# A minibinder against ADP-ribose pyrophosphatase

Target, ADP-ribose pyrophosphatase: MTDMPAPTINASDVRTTAFGDWISVDSRTVQLAGSQSMETHVVRFPAIALIVALDGDDLVLIRQFRFPPQSWVIEAPAGRVEPREDPARTAVRELREETGFQADKVELVGTLRISPHLSDETTYVYAATGLVPGPAHPDKGEFIQRFMVPRGNVRAMVREGRIVDAKTIAALAVCDVI

Starting binder: KKLSRDELKALLKEIVKDNEFGLEFIDQMFDNDDFLEKIGIEDMSLEQQIQFGEGLNEYERKFQEEFGQ

A model of the two together, with the target as the first chain:
């Protein structure tokens, strides 16, 4: 099976603008037909590991204050893949930090492209089972609270707009929760 | 009139006094200067500060309706 070839793009070298420690924008000039050109921009930030964790029939969710929408968002536990960190280790770590759960089994189930028109962000979706409770350790400057919902209620919660985080909804679908 | 940080914390905790989630959030917000600054509550008017506290109560009421037992 040969890899699908990518098109060759006639573009300038990348110019990178950093915004704080973890967001940057890569810009390029791309040559178009007829001596036209355009600026292109890609938002860069770390890959995400997201965990769909089930304790029996109960789905583990968090509520977290998110500054961009300035609101509380219902999400599956998730976090940034750190430099040189295996995404599976990220999943285990973030589940423990945000919810206090350790898991006997953590499996990669799929990957998501969240906003490919804007960013190269990848989310790795993990399924976690065999949960064992322990202390939670959220990062400073974060307020995260774990709660549980019966799995059988989740599809209605999504359809009724009670869960609106796209990464969470897509991950629930990938894991056959909805 | 602008409240001091301690007065503002006390006001918000009084507004959310029957809301365990709200009380915990207020404590965490005021225990971390970076988090407090990002929320921007000290820069709000008194009316906005009161509305912020009342909003925490309304949020928790709705959360318990939608996800509570």
């Amino acid at each position: 099976m040969t890899d699908m070839p990518a098109p060759t793009i006639n573009a300038s070298d990348v110019r990178t603008t950093a915004f704080g420690d973890w967001i940057s924008v890569d810009s390029r000039t791309v040559q178009l037909a007829g001596s036209q050109s355009m600026e292109t921009h890609v938002v860069r930030f770390p890959a995400i590991a997201l965990i769909v964790a089930l304790d029996g029939d109960d789905l583990v969710l968090i509520r977290q204050f998110r500054f961009p929408p300035q609101s509380w968002v219902i999400e599956a536990p998730a976090g940034r893949v750190e430099p040189r960190e295996d995404p599976a280790r990220t999943a285990v770590r973030e589940l423990r930090e945000e919810t206090g759960f350790q898991a006997d089994k953590v499996e990669l189930v799929g990957t998501l492209r969240i906003s490919p028109h804007l960013s190269d962000e990848t989310t790795y979706v993990y399924a976690a089972t065999g949960l064992v409770p322990g202390p939670a350790h959220p990062d400073k400057g974060e307020f995260i609270q774990r709660f549980m919902v019966p799995r059988g209620n989740v599809r209605a919660m999504v359809r009724e707009g009670r869960i609106v985080d796209a990464k969470t909804i897509a991950a629930l679908a990938v894991c056959d929760v909805i | 009139k602008k409240l001091s940080r301690d007065e503002l914390k006390a006001l918000l905790k009084e507004i959310v006094k029957d809301n365990e989630f709200g009380l915990e959030f207020i404590d965490q917000m005021f225990d971390n200067d970076d988090f407090l600054e990002k929320i921007g509550i000290e820069d709000m008017s008194l009316e906005q500060q009161i509305q912020f506290g009342e909003g925490l109560n309304e949020y928790e009421r709705k959360f318990q309706e939608e996800f509570g037992q």

All structures and effects on binding described here were computational predictions, not measurements.

## Helix 4 and its neighbours

The I39T/F63L/E66D mutant was predicted to bind far less strongly than the starting design, the current lead. Binder Ile39 had lain against target Phe65 and Phe67, binder Phe63 against target Arg63, Ile74 and Phe147, and binder Glu66 had hydrogen-bonded to the backbone of target Arg162. The mutant could not be placed reliably, perhaps because it had less hydrophobic surface to offer.

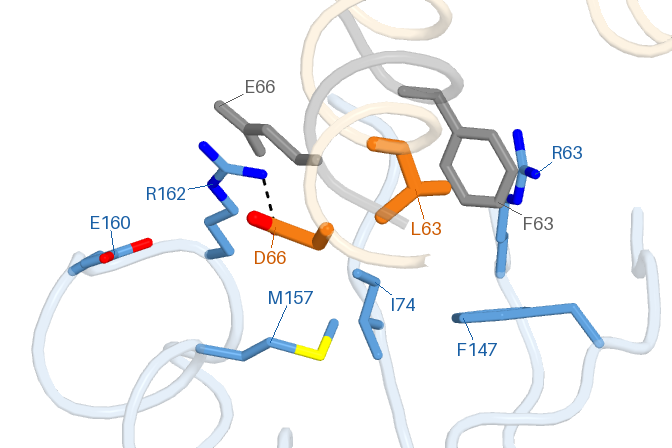
F63L and E66D near target Arg63, Ile74, Phe147 and Arg162, with old side chains gray, new ones orange and target residues blue. Each close-up shows one of several predicted models, with close polar atoms joined by dashes; the description keeps to bonds found in a majority of the models.

In the models, F21M/Y59W looked like a worse binder than the current lead. Binder Phe21 and Tyr59 had both rested on target Arg63 and Trp72, with Phe21 also reaching Phe143 and Gln145. Flexible methionine or bulky tryptophan may have fitted this shared surface poorly, but no dependable pose emerged.

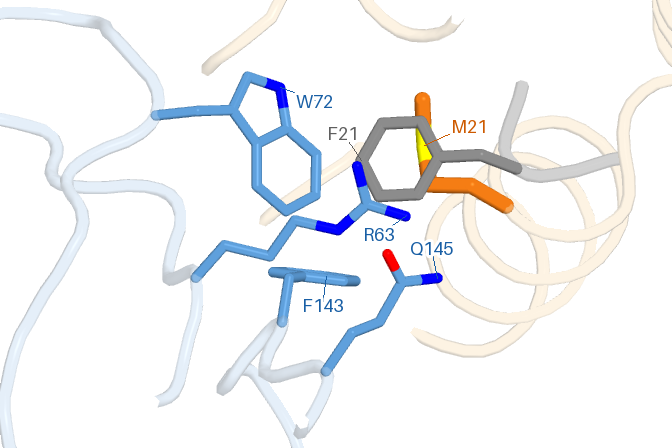
F21M beside target Arg63, Trp72, Phe143 and Gln145.

For E24H/F67H, computed binding was much weaker, and the placement was again uncertain. Binder Glu24 had touched only target Phe143, whereas binder Phe67 had nestled among target Ile74, Phe147, Met157, Arg162 and Ile163. A polar imidazole in that largely greasy pocket seemed the likelier culprit.

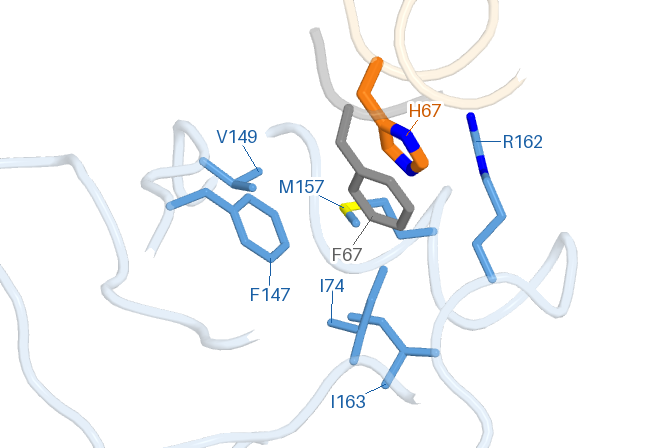
F67H among target Ile74, Phe147, Met157, Arg162 and Ile163.

## The target's Phe143 loop and Arg63

The Q28L/N32M/F35I mutant probably bound far less strongly, by prediction, and found no convincing pose. Binder Gln28 and Phe35 had both leaned on target Phe143, Phe35 also met target Phe67, and binder Asn32 had grazed target Lys140 and Gly141. All the replacements were hydrophobic, so greasiness alone did not seem to satisfy this loop.

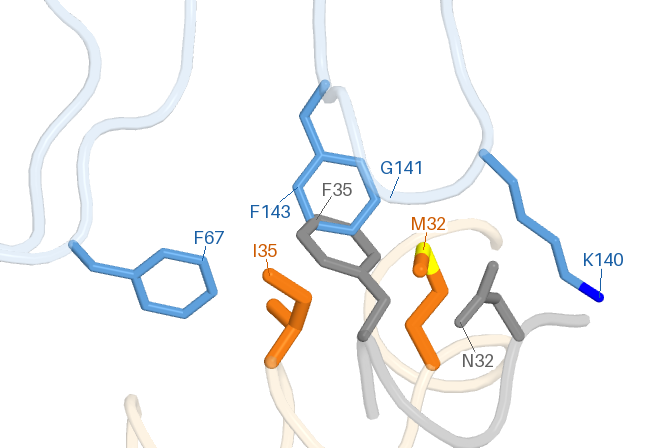
F35I and N32M near target Phe67, Lys140, Gly141 and Phe143.

E24D/F35I/E60R looked like a far worse binder in the calculations, with no trustworthy placement. Besides shortening binder Glu24 and again removing the Phe35 ring, it put a positive charge where binder Glu60 had formed a salt bridge with target Arg63. Repulsion was plausible, though its share could not be separated.

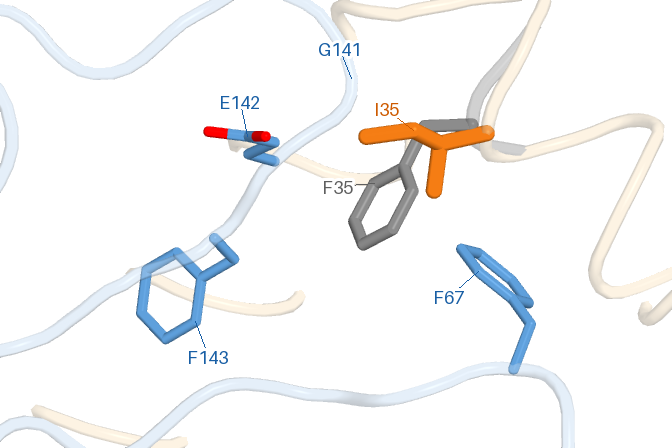
F35I, overlaid on the earlier design's pose, with target Phe67, Gly141, Glu142 and Phe143.

With F63D alone, predicted binding was far weaker and the pose unresolved. The binder's ring had covered target Ile74 and Phe147 alongside Arg63. A short carboxylate would leave that hydrophobic patch bare and be costly to bury, which the nearby arginine apparently could not offset.

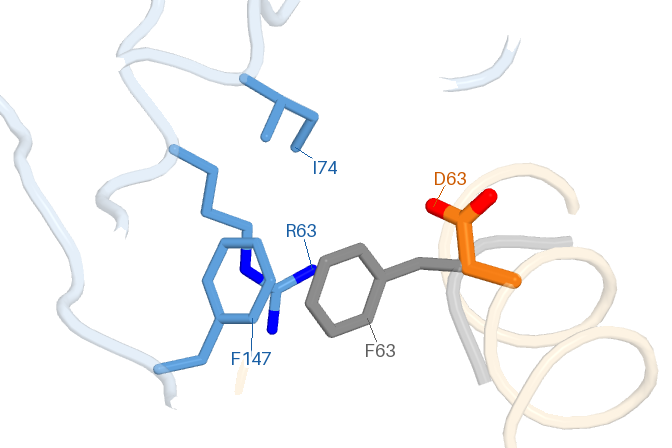
F63D, overlaid on the earlier design's pose, with target Arg63, Ile74 and Phe147.

The E24A mutant was expected to bind about as strongly as the current lead and was not kept. Alanine still touched target Phe143, suggesting that the binder's carboxylate had contributed little there.

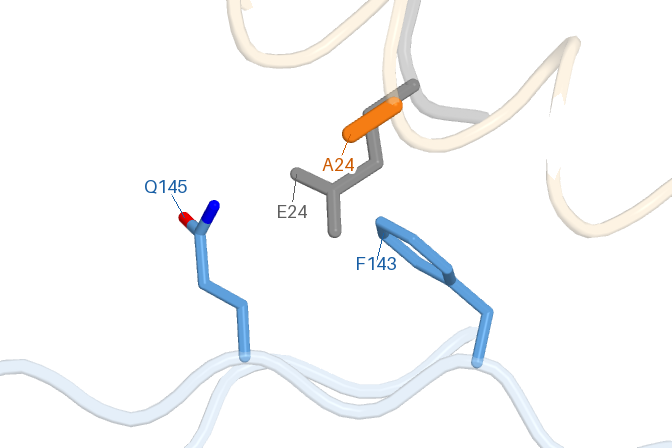
E24A beside target Phe143 and Gln145.

## The aromatic contacts and their polar rim

I39F looked like a far better binder in the models and became the current lead. The binder's new phenylalanine met the same target residues as the isoleucine had, Phe65 and Phe67. The gain therefore probably came from fit, with a broad, flat ring covering these aromatics more fully than a branched chain.

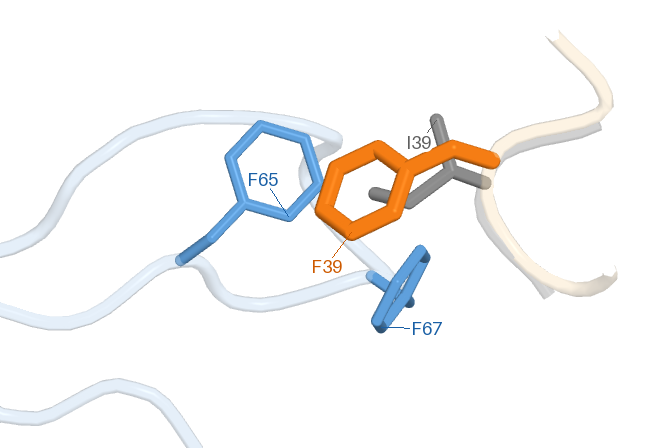
I39F against target Phe65 and Phe67.

For Q28H/E66D, computed binding was stronger, and both substitutions joined I39F in the current lead. Binder Gln28 had simply lain on target Phe143. Histidine kept that contact and also engaged target Lys140 and Glu142, hydrogen-bonding to their backbone, as suits a ring that is both flat and polar. Binder Asp66 preserved glutamate's bond to the backbone of target Arg162. The new bonds pointed to His28, although it was never tested alone.

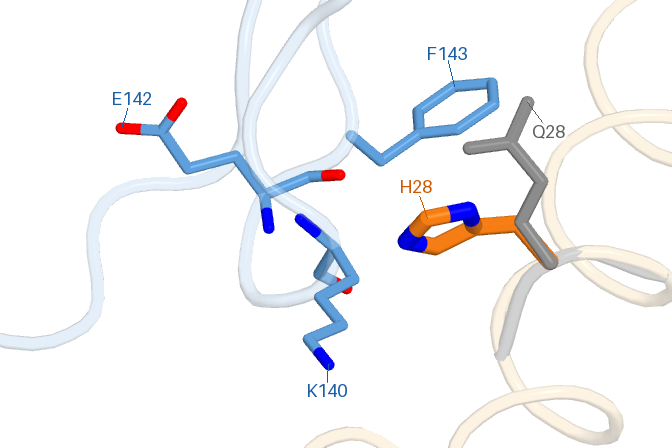
Q28H with target Lys140, Glu142 and Phe143.

The F39L/Y59Q mutant was predicted to bind far less strongly. Binder Leu39 still touched target Phe65 and Phe67, but without a ring. Binder Gln59 gained a hydrogen bond to target Trp72 while giving up tyrosine's contact with Arg63, and binder His28 no longer packed against target Glu142. The extra bond seemed poor compensation for the lost aromatic surface.

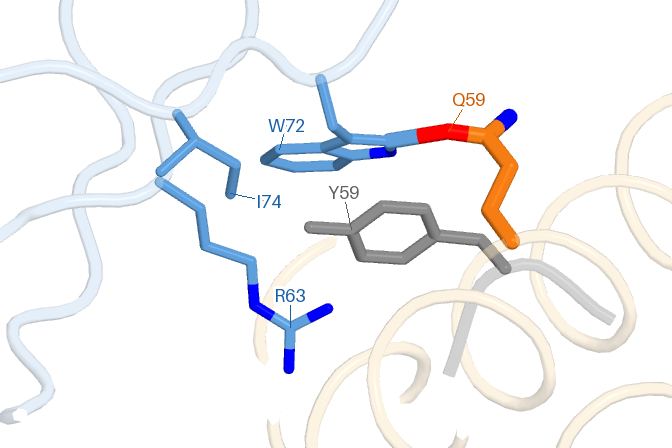
Y59Q near target Arg63, Trp72 and Ile74.

F39L/F63W looked like a far worse binder as modelled. Both binder positions kept their partners, and binder Phe25 newly reached target Phe65. However, binder Phe67 left target Arg162, Asp66 traded its bond to that residue's backbone for a salt bridge, and His28 lost its packing on target Glu142. The larger indole may have displaced helix 4, but F39L, shared with the previous mutant, could also explain the decline.

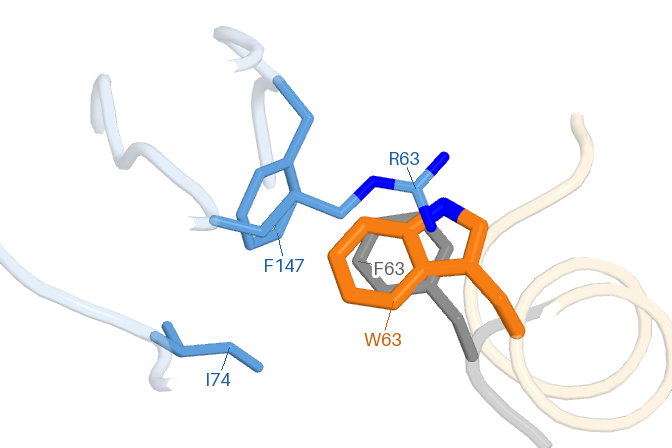
F63W against target Arg63, Ile74 and Phe147.

For E24W/N32V, predicted binding was much weaker. Binder Trp24 reached beyond target Phe143 to Trp72 and Ile144, while Val32 lost asparagine's slight touch on target Lys140. Binder Met29 now met target Phe143, but Phe21 came off it, and His28 lost its hydrogen bonds to the loop's backbone. The added bulk may have disrupted better contacts than it made.

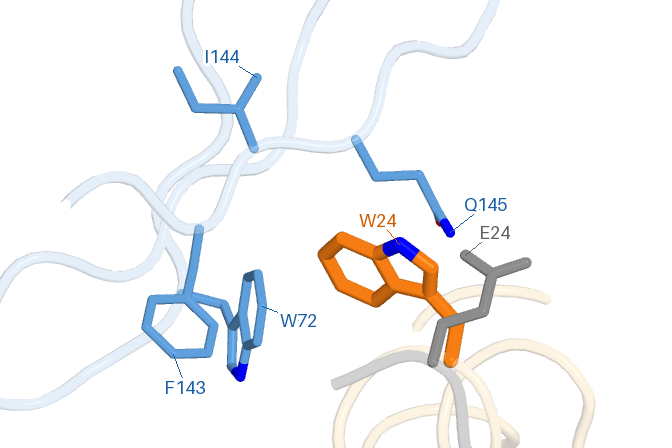
E24W near target Trp72, Phe143, Ile144 and Gln145.

## The outer surface and the helix faces

The L46K/G53A/E65K mutant was expected to bind about as strongly as the current lead and was set aside. None of these helix 4 positions in the binder had a lasting target contact before or after, consistent with their tolerance of change.

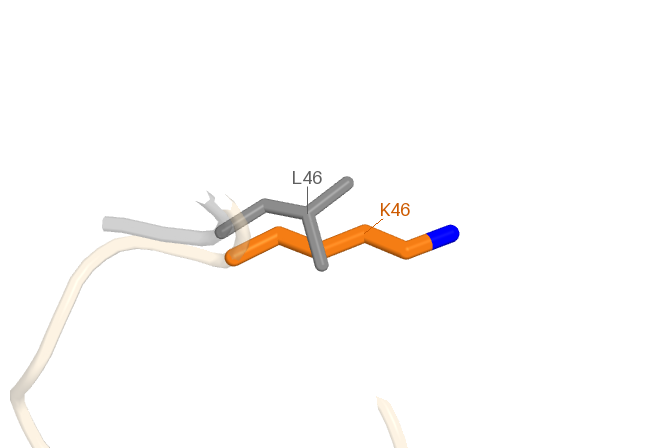
L46K, with no target residue close enough to be drawn.

F25I/F35N/E60D looked like a worse binder in the calculations. Binder Ile25 still met target Trp72 and Phe143, and Asp60 kept the salt bridge to target Arg63. Binder Phe35 had by then spanned target Gly141 to Phe143, whereas asparagine touched Phe143 and bonded to the Lys140 backbone. Target Phe143 exchanged binder Phe21 and Glu24 for Met29 and Phe39, and binder Lys38 bonded to the backbone of target Gly141. This rearrangement apparently did not make up for the missing rings.

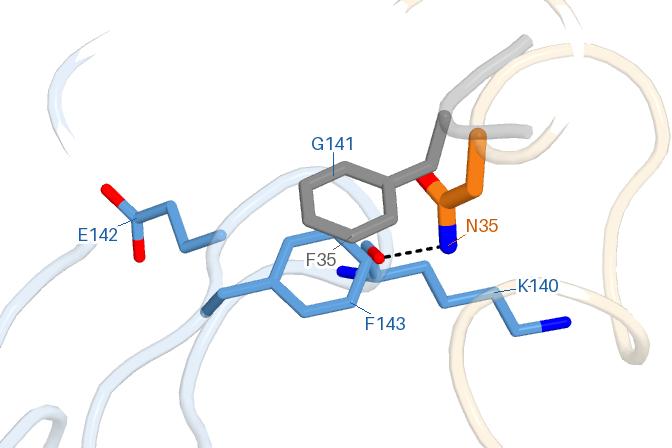
F35N beside target Lys140, Gly141, Glu142 and Phe143.

With F21L/F67M, computed binding was far weaker. Binder Leu21 retained the old partners, but Met67 held only target Phe147 and Val149, losing Ile74, Met157, Arg162 and Ile163. Binder Phe63 also left target Ile74, and Asp66 swapped its bond to the backbone of target Arg162 for a salt bridge. The slimmer methionine probably underfilled the pocket.

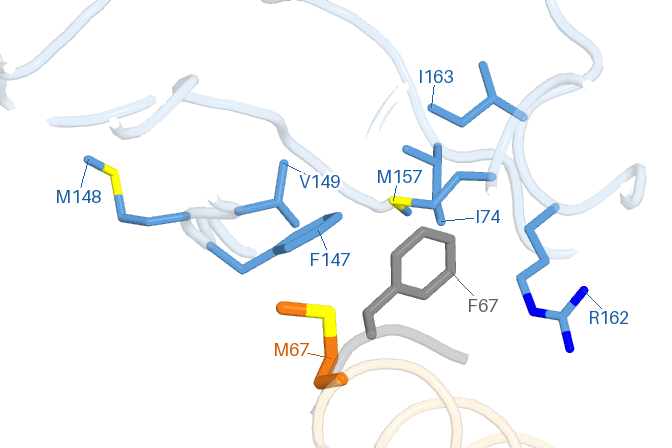
F67M among target Ile74, Phe147, Val149, Met157, Arg162 and Ile163.

The E24F/F39M/F63L mutant was predicted to bind far less strongly and could not be positioned with confidence. It removed the binder's rings facing target Phe65 and Phe67 and target Ile74 and Phe147, while adding one beside target Phe143. Either loss, or crowding at binder position 24, could have been responsible.

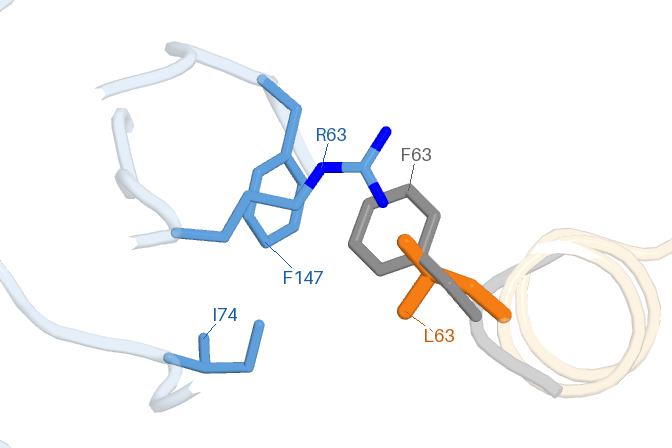
F63L, overlaid on the earlier design's pose, with target Arg63, Ile74 and Phe147.

D33P/Q64K/E65K looked like a better binder in the models and became the current lead. None of these binder positions held a steady target contact before or after, though binder Gln69 newly settled on target Phe147. Proline might have stiffened the start of helix 3, and lysines can stabilize a helix's C-terminal end, but the contacts did not clearly explain the gain.

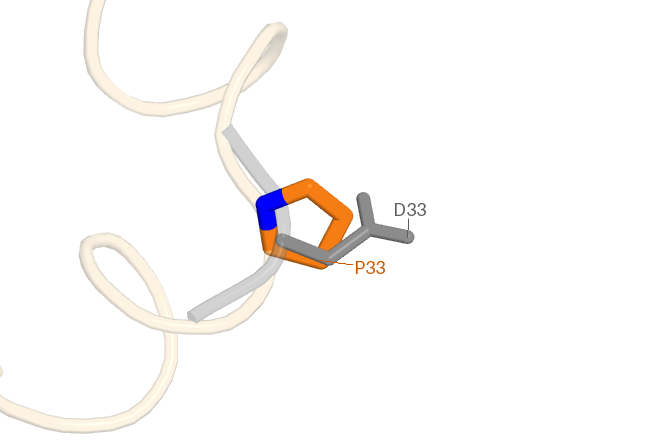
D33P, with no target residue close enough to be drawn.

## What the target wants

The best design carried Q28H, D33P, I39F, Q64K, E65K and E66D. It had a confidently modelled interface and was predicted to bind far more strongly than the start.

Final binder: KKLSRDELKALLKEIVKDNEFGLEFIDHMFDNPDFLEKFGIEDMSLEQQIQFGEGLNEYERKFKKDFGQ

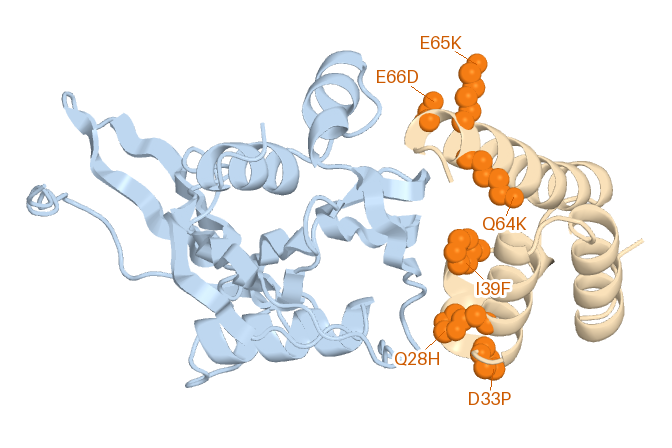
The final complex, with the target pale blue, the binder pale orange and side chains that differ from the start as orange spheres.

The predictions favored a binder face rich in aromatic rings. The clearest evidence was for Phe39 against target Phe65 and Phe67, and for Phe63 over target Ile74 and Phe147. Combined substitutions also supported keeping binder Phe67 in the pocket by target Met157 and Ile163, Phe21, Phe25 and Tyr59 around target Trp72, and Phe35 on target Phe143.

At the rim, the favored design had His28 bonding to the backbone of target Lys140 and Glu142, an acid at binder position 60 paired with target Arg63, and another at 66 bonding to the backbone of target Arg162. Binder position 24 tolerated alanine, while positions off the interface accepted more varied changes.

The predictions argued against a carboxylate at binder position 63 and, less directly, against replacing the contact rings with aliphatic or polar side chains, adding tryptophan bulk, or pointing a positive charge at target Arg63.